Mutating a minibinder against an HTH marR-type domain

The target is an HTH marR-type domain-containing protein from unclassified Candidatus Micrarchaeota.

Target sequence: MDNLRPLLKLKACRSILALKDVTQEWYISKLAGQSEATYVFTTCLVRKLQNLGLVECKPKGRAKIVKLTEKGMSLANSLEDMVKLTKLSANP

Starting binder sequence: MSSIAKGFASTIAAIVSDDEEEEKKAKKLMKELKKLVKKMGNKELEKAFERGEKTYNEIMEKKEKERNS

All structures and binding effects here are model predictions, and experiments might show something different.

1. What does Ser10→Leu + Val16→Gln + Ile59→Phe do to the starting binder, our first parent sequence? Ser10 rests against target Lys9, Val16 against target Leu45, Lys48 and Leu49, and Ile59 against target Leu54 and Lys71. Prediction: The design is far inferior by the score and has no reliable placement on the target. A polar glutamine among leucines may be costly, though any of the three mutations could be responsible.

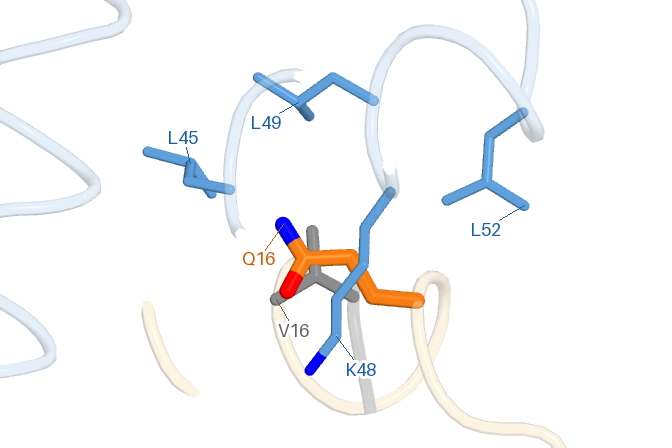
Val16→Gln near target Leu45, Lys48, Leu49 and Leu52, with the old side chain gray, the new one orange and target residues blue. These views use one predicted model apiece and draw its polar contacts as dashes; the text counts only contacts that most of the models share.

2. How about Phe8→Leu + Ala9→Arg + Leu45→Ile? In binder helix 1, Phe8 contacts target Ser78, Leu79 and Met82, while Ala9 grazes target Cys13 and Leu79. In helix 3, Leu45 meets target Met82, Leu85 and Thr86. Prediction: By the score, this is much inferior, and the binding mode is uncertain. Losing an aromatic ring and bringing a charge to a nonpolar surface are both plausible causes.

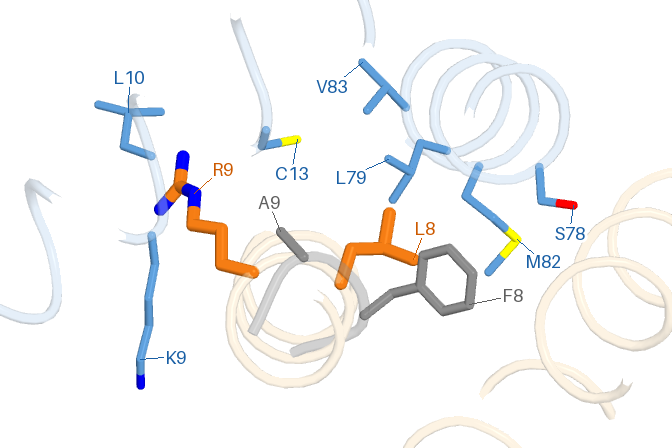
Phe8→Leu + Ala9→Arg, with target residues including Cys13, Leu79 and Met82.

3. What follows from Lys6→Arg + Phe8→Asp + Ala48→Val? Phe8 lies on the target's Leu79 and Met82 patch, Lys6 only brushes target Leu88, and Ala48 skims target Ser78, Asp81, Met82 and Leu85. Prediction: The result is greatly inferior by the score. No trustworthy complex emerges, perhaps because aspartate suits a greasy patch poorly or valine needs more room than alanine.

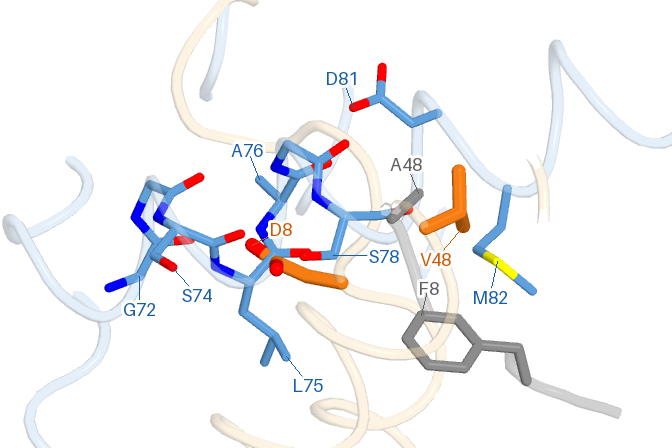
Phe8→Asp + Ala48→Val, overlaid on the parent's pose, near target Leu75, Ser78, Asp81 and Met82.

4. Where does Ile12→Tyr + Leu45→Ile + Gly52→His lead? Ile12 touches target Leu75, binder Leu45 sits on target Met82, Leu85 and Thr86, and the Gly52 backbone hydrogen-bonds to target Ser78. Prediction: It leads to a design far inferior by the score, with no dependable pose. Glycine lets helices approach closely, so histidine may push them apart, and tyrosine could add crowding.

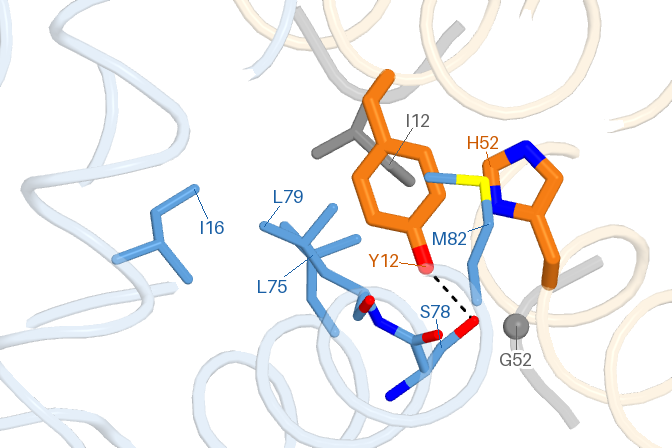
Ile12→Tyr + Gly52→His beside target Ile16, Leu75, Ser78, Leu79 and Met82.

5. Does Ser10→Lys matter, given that the serine touches target Lys9? Prediction: The score is about level, and the parent sequence stays. Lys10 still touches target Lys9, apparently tolerating the like charge. Elsewhere, Ile12 gains target Cys13, while Val16 loses target Lys48 and Thr55 its hydrogen bond to target Ser74.

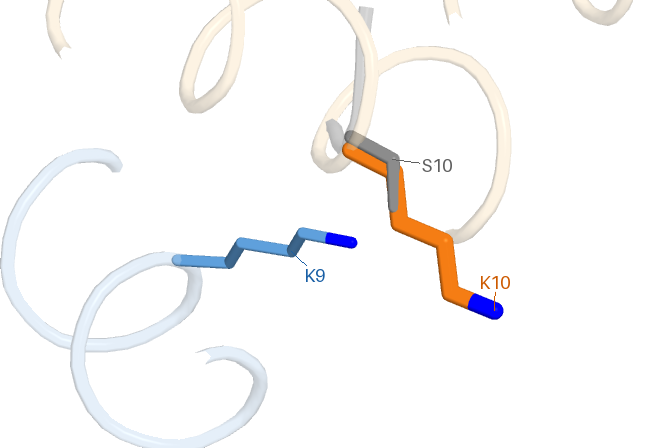
Ser10→Lys next to target Lys9.

6. And Val16→Ile, where the valine nestles against target Leu45, Lys48 and Leu49? Prediction: The two are comparable by the score, so valine remains. Isoleucine meets the same residues, suggesting that its extra carbon fits but adds little.

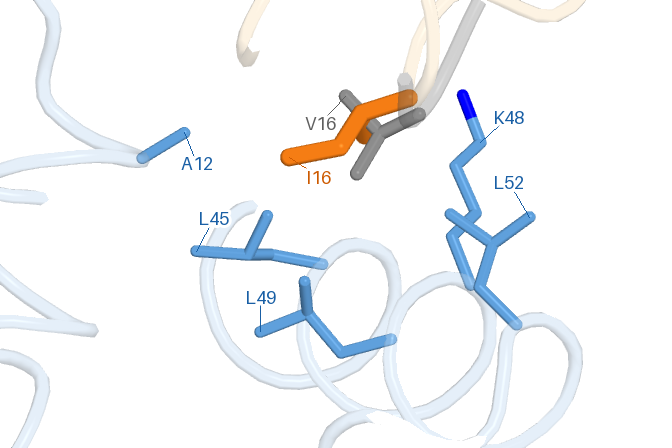
Val16→Ile among target Ala12, Leu45, Lys48, Leu49 and Leu52.

7. What would you expect from Ala9→Phe, where the helix 1 alanine hardly reaches target Cys13 and Leu79? Prediction: This design is superior by the score and becomes the parent sequence. The ring contacts target Leu10, Cys13, Leu17, Leu79 and Val83, probably filling a hydrophobic hollow that alanine leaves empty. Target Lys48 also gains a salt bridge with binder Asp18 and a hydrogen bond with the Val16 backbone, while Thr55 loses its bond to target Ser74.

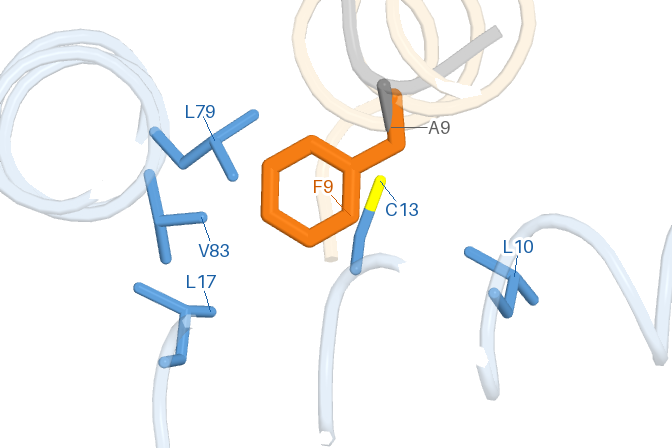
Ala9→Phe with target Leu10, Cys13, Leu17, Leu79 and Val83.

8. How does Ile12→Leu + Asp18→Glu + Lys62→Gln compare? Ile12 now lies against target Leu75 and Leu79, loop residue Asp18 pairs with target Lys48, and Lys62 grazes target Asn51. Prediction: The score marks it as far inferior. Leu12 shifts to target Ala12, Cys13 and Ile16, Glu18 loses the salt bridge, and Gln62 holds no lasting contact. Phe9 also loses target Leu17. Even conservative mutations change shape and reach, which may explain the result, although their separate effects are unknown.

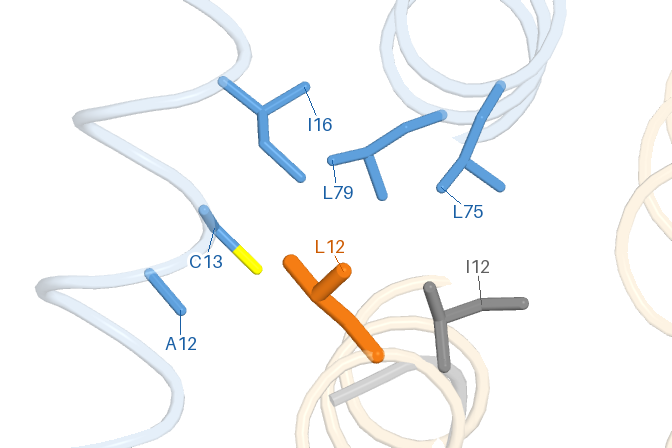
Ile12→Leu amid target Ala12, Cys13, Ile16, Leu75 and Leu79.

9. What happens with Phe8→Leu + Glu22→Asp + Phe49→Val? Both phenylalanines touch target Met82, Phe8 also meets target Leu79, and Glu22 in helix 2 forms a salt bridge with target Lys9. Prediction: Inferior by the score, and by a wide margin. The binder cannot be placed with confidence. Shrinking both rings probably leaves target Met82 poorly covered, and the shorter acid may also contribute.

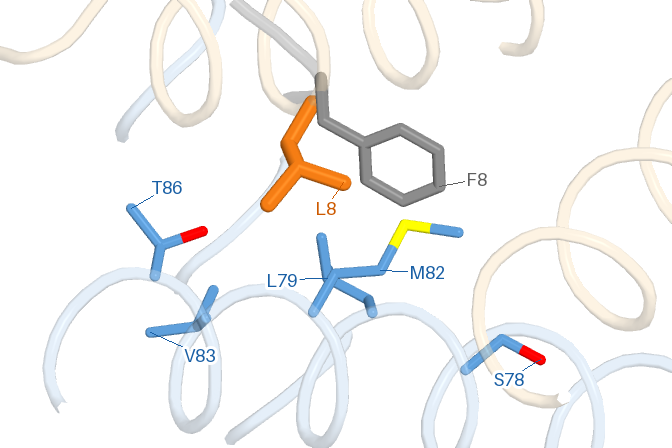
Phe8→Leu facing target Ser78, Leu79, Met82, Val83 and Thr86.

10. What of Thr55→Val in helix 3, where threonine leans on target Lys71 and Leu75? Prediction: Valine is superior by the score and is carried forward. It keeps both contacts, while binder Ser2 gains packing against target Thr86 and Arg51 against target Ser74. With the threonine's hydrogen bond already gone, a methyl likely suits the neighboring leucine and lysine carbons better than a hydroxyl does.

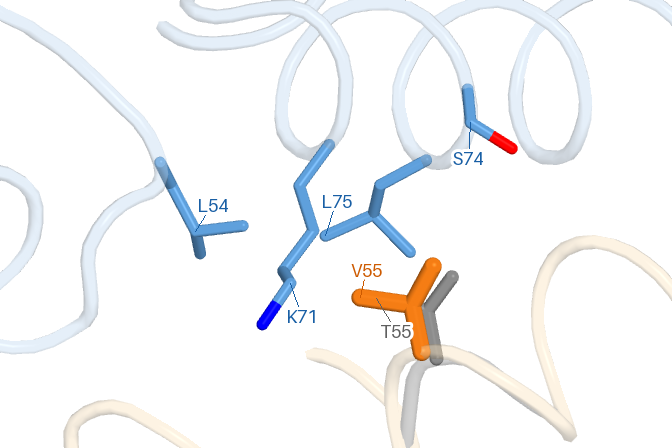
Thr55→Val beside target Leu54, Lys71, Ser74 and Leu75.

11. How does Met1→His + Ala13→Glu + Tyr56→Phe fare? Met1 touches target Val83, Ala13 touches target Lys9, and Tyr56 has no regular partner on the target. Prediction: By the score it is superior, and all three mutations enter the parent sequence. His1 meets target Thr86 and Ala90, while Phe56 stays off the interface. Glu13 lies against target Leu10 and Ala12 and hydrogen-bonds to the backbone of target Lys11, Ala12 and Cys13. These residues begin a helix, where exposed amide groups welcome a negative charge. Such capping is a plausible reason, but Glu13 is not tested alone.

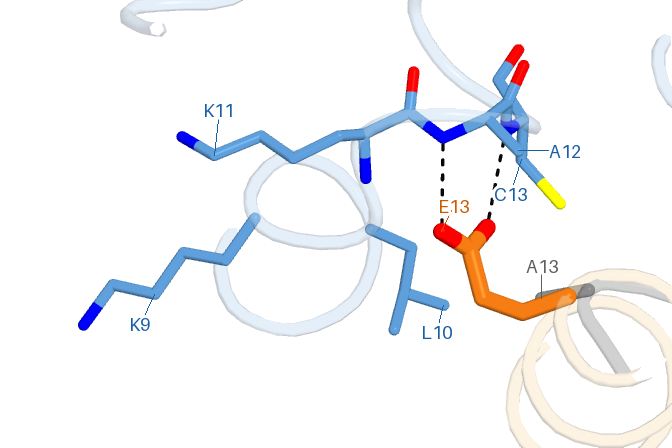
Ala13→Glu alongside target Lys9, Leu10, Lys11, Ala12 and Cys13.

12. What does the charge reversal Lys6→Glu do, when this helix 1 lysine has no persistent target contact? Prediction: The design is inferior by the score. Glu6 has no such contact either, so direct interactions do not explain the result. Packing shifts elsewhere, with Phe8 gaining target Leu75 but Ile12 losing target Leu79 and Ile15 losing target Leu52.

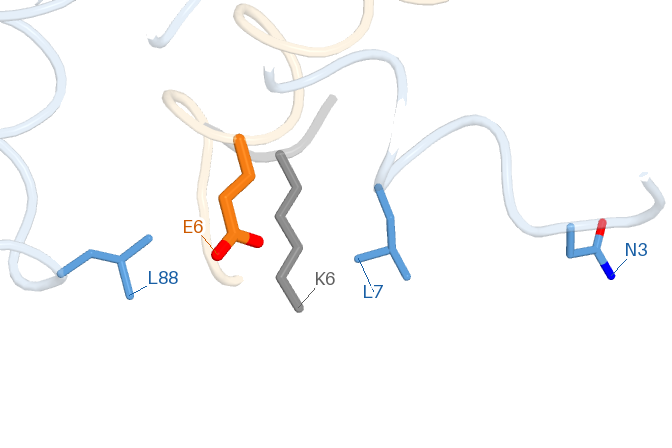
Lys6→Glu with target Asn3, Leu7 and Leu88.

13. Does Glu22→Asp make a difference, now that the glutamate no longer pairs with target Lys9? Prediction: The score is essentially unchanged, and the parent sequence is retained. Aspartate also stays clear of the target, so side-chain length seems unimportant here.

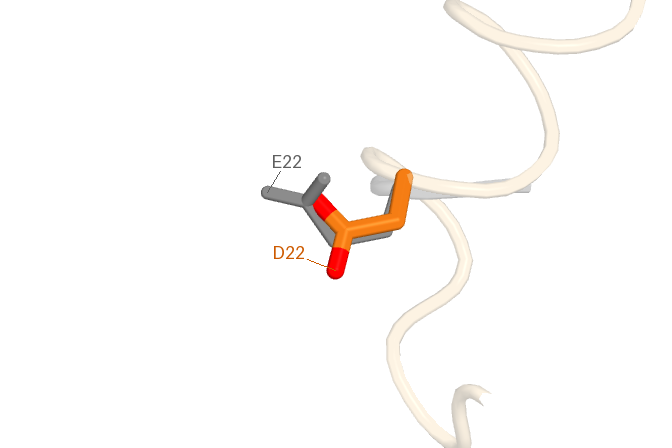
Glu22→Asp, with no target residue close enough to draw.

14. What comes of Met40→Glu + Glu44→Ile + Leu45→Val? Met40 brushes target Ser89, Glu44 rests on target Leu85, and binder Leu45 spans target Met82, Leu85 and Thr86. Prediction: The combination proves inferior by the score. Glu40 makes no stable contact, and Ile44 and Val45 each reach only target Leu85. Valine's shorter reach is a likely cause, though the other mutations may share the blame.

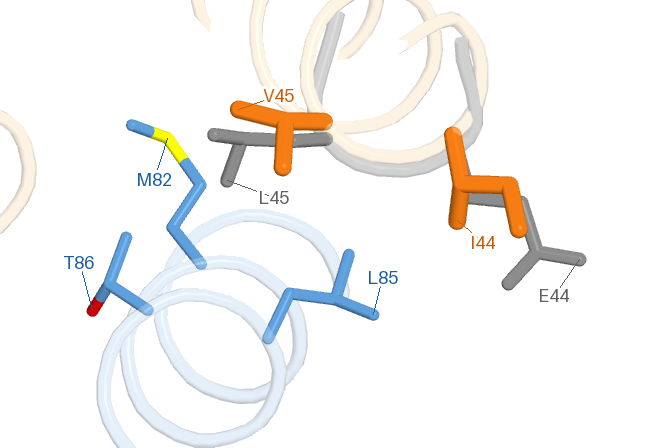
Glu44→Ile + Leu45→Val opposite target Met82, Leu85 and Thr86.

15. And Glu44→Lys alone, where the helix 3 glutamate contacts target Leu85? Prediction: It is roughly equivalent by the score and is not adopted. Lysine keeps the contact, which suggests that the carbon chain matters more than the charge.

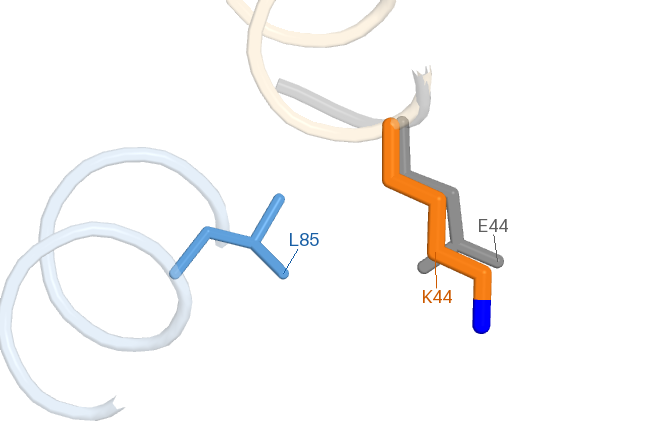
Glu44→Lys next to target Leu85.

16. How does the binder respond to Ile4→Gln, where isoleucine only skims target Met82 and Thr86? Prediction: The score hardly moves, and the parent sequence stands. Gln4 grazes target Thr86, and binder Ala48 loses its packing against target Asp81. Position 4 appears peripheral enough to accept a polar residue.

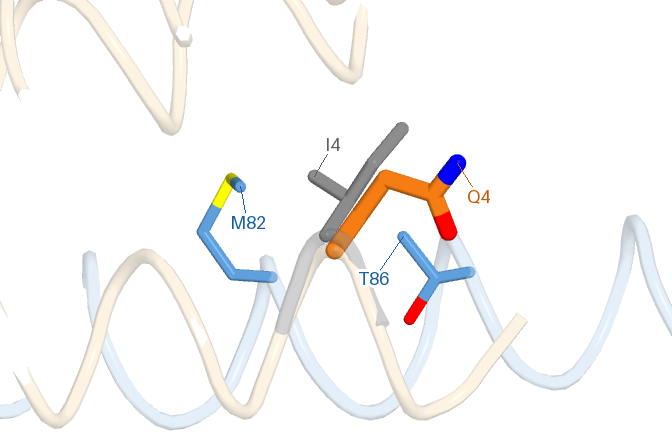
Ile4→Gln near target Met82 and Thr86.

The best overall is design 11, carrying Met1→His + Ala9→Phe + Ala13→Glu + Thr55→Val + Tyr56→Phe. It is far superior to the start by the score, and its interface is predicted with confidence.

Final binder sequence: HSSIAKGFFSTIEAIVSDDEEEEKKAKKLMKELKKLVKKMGNKELEKAFERGEKVFNEIMEKKEKERNS

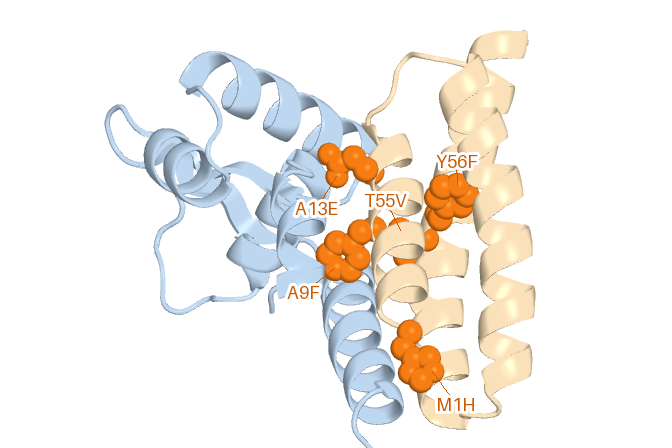
The final complex, with the target pale blue, the binder pale orange and the mutated side chains as orange spheres.

So what does this target want? The predictions favor a hydrophobic face built from binder helices 1 and 3. The clearest evidence supports an aromatic ring at position 9, between target Cys13, Leu17, Leu79 and Val83, and a small nonpolar side chain at 55, against target Lys71 and Leu75. Around these, binder Phe8, Leu45 and Phe49 cover target Met82, Ile12 meets target Leu75 and Leu79, and valine or isoleucine serves at 16. The favored polar contacts, never tested singly, are Glu13 at the start of a target helix and Asp18 beside target Lys48.

The predictions disfavor glutamate at binder position 6. They also disfavor combinations that shrink Phe8, Leu45 or Phe49, reshape Ile12, put polar side chains at 8, 9 or 16, or enlarge Ala48 or Gly52 where the binder backbone approaches target Ser78.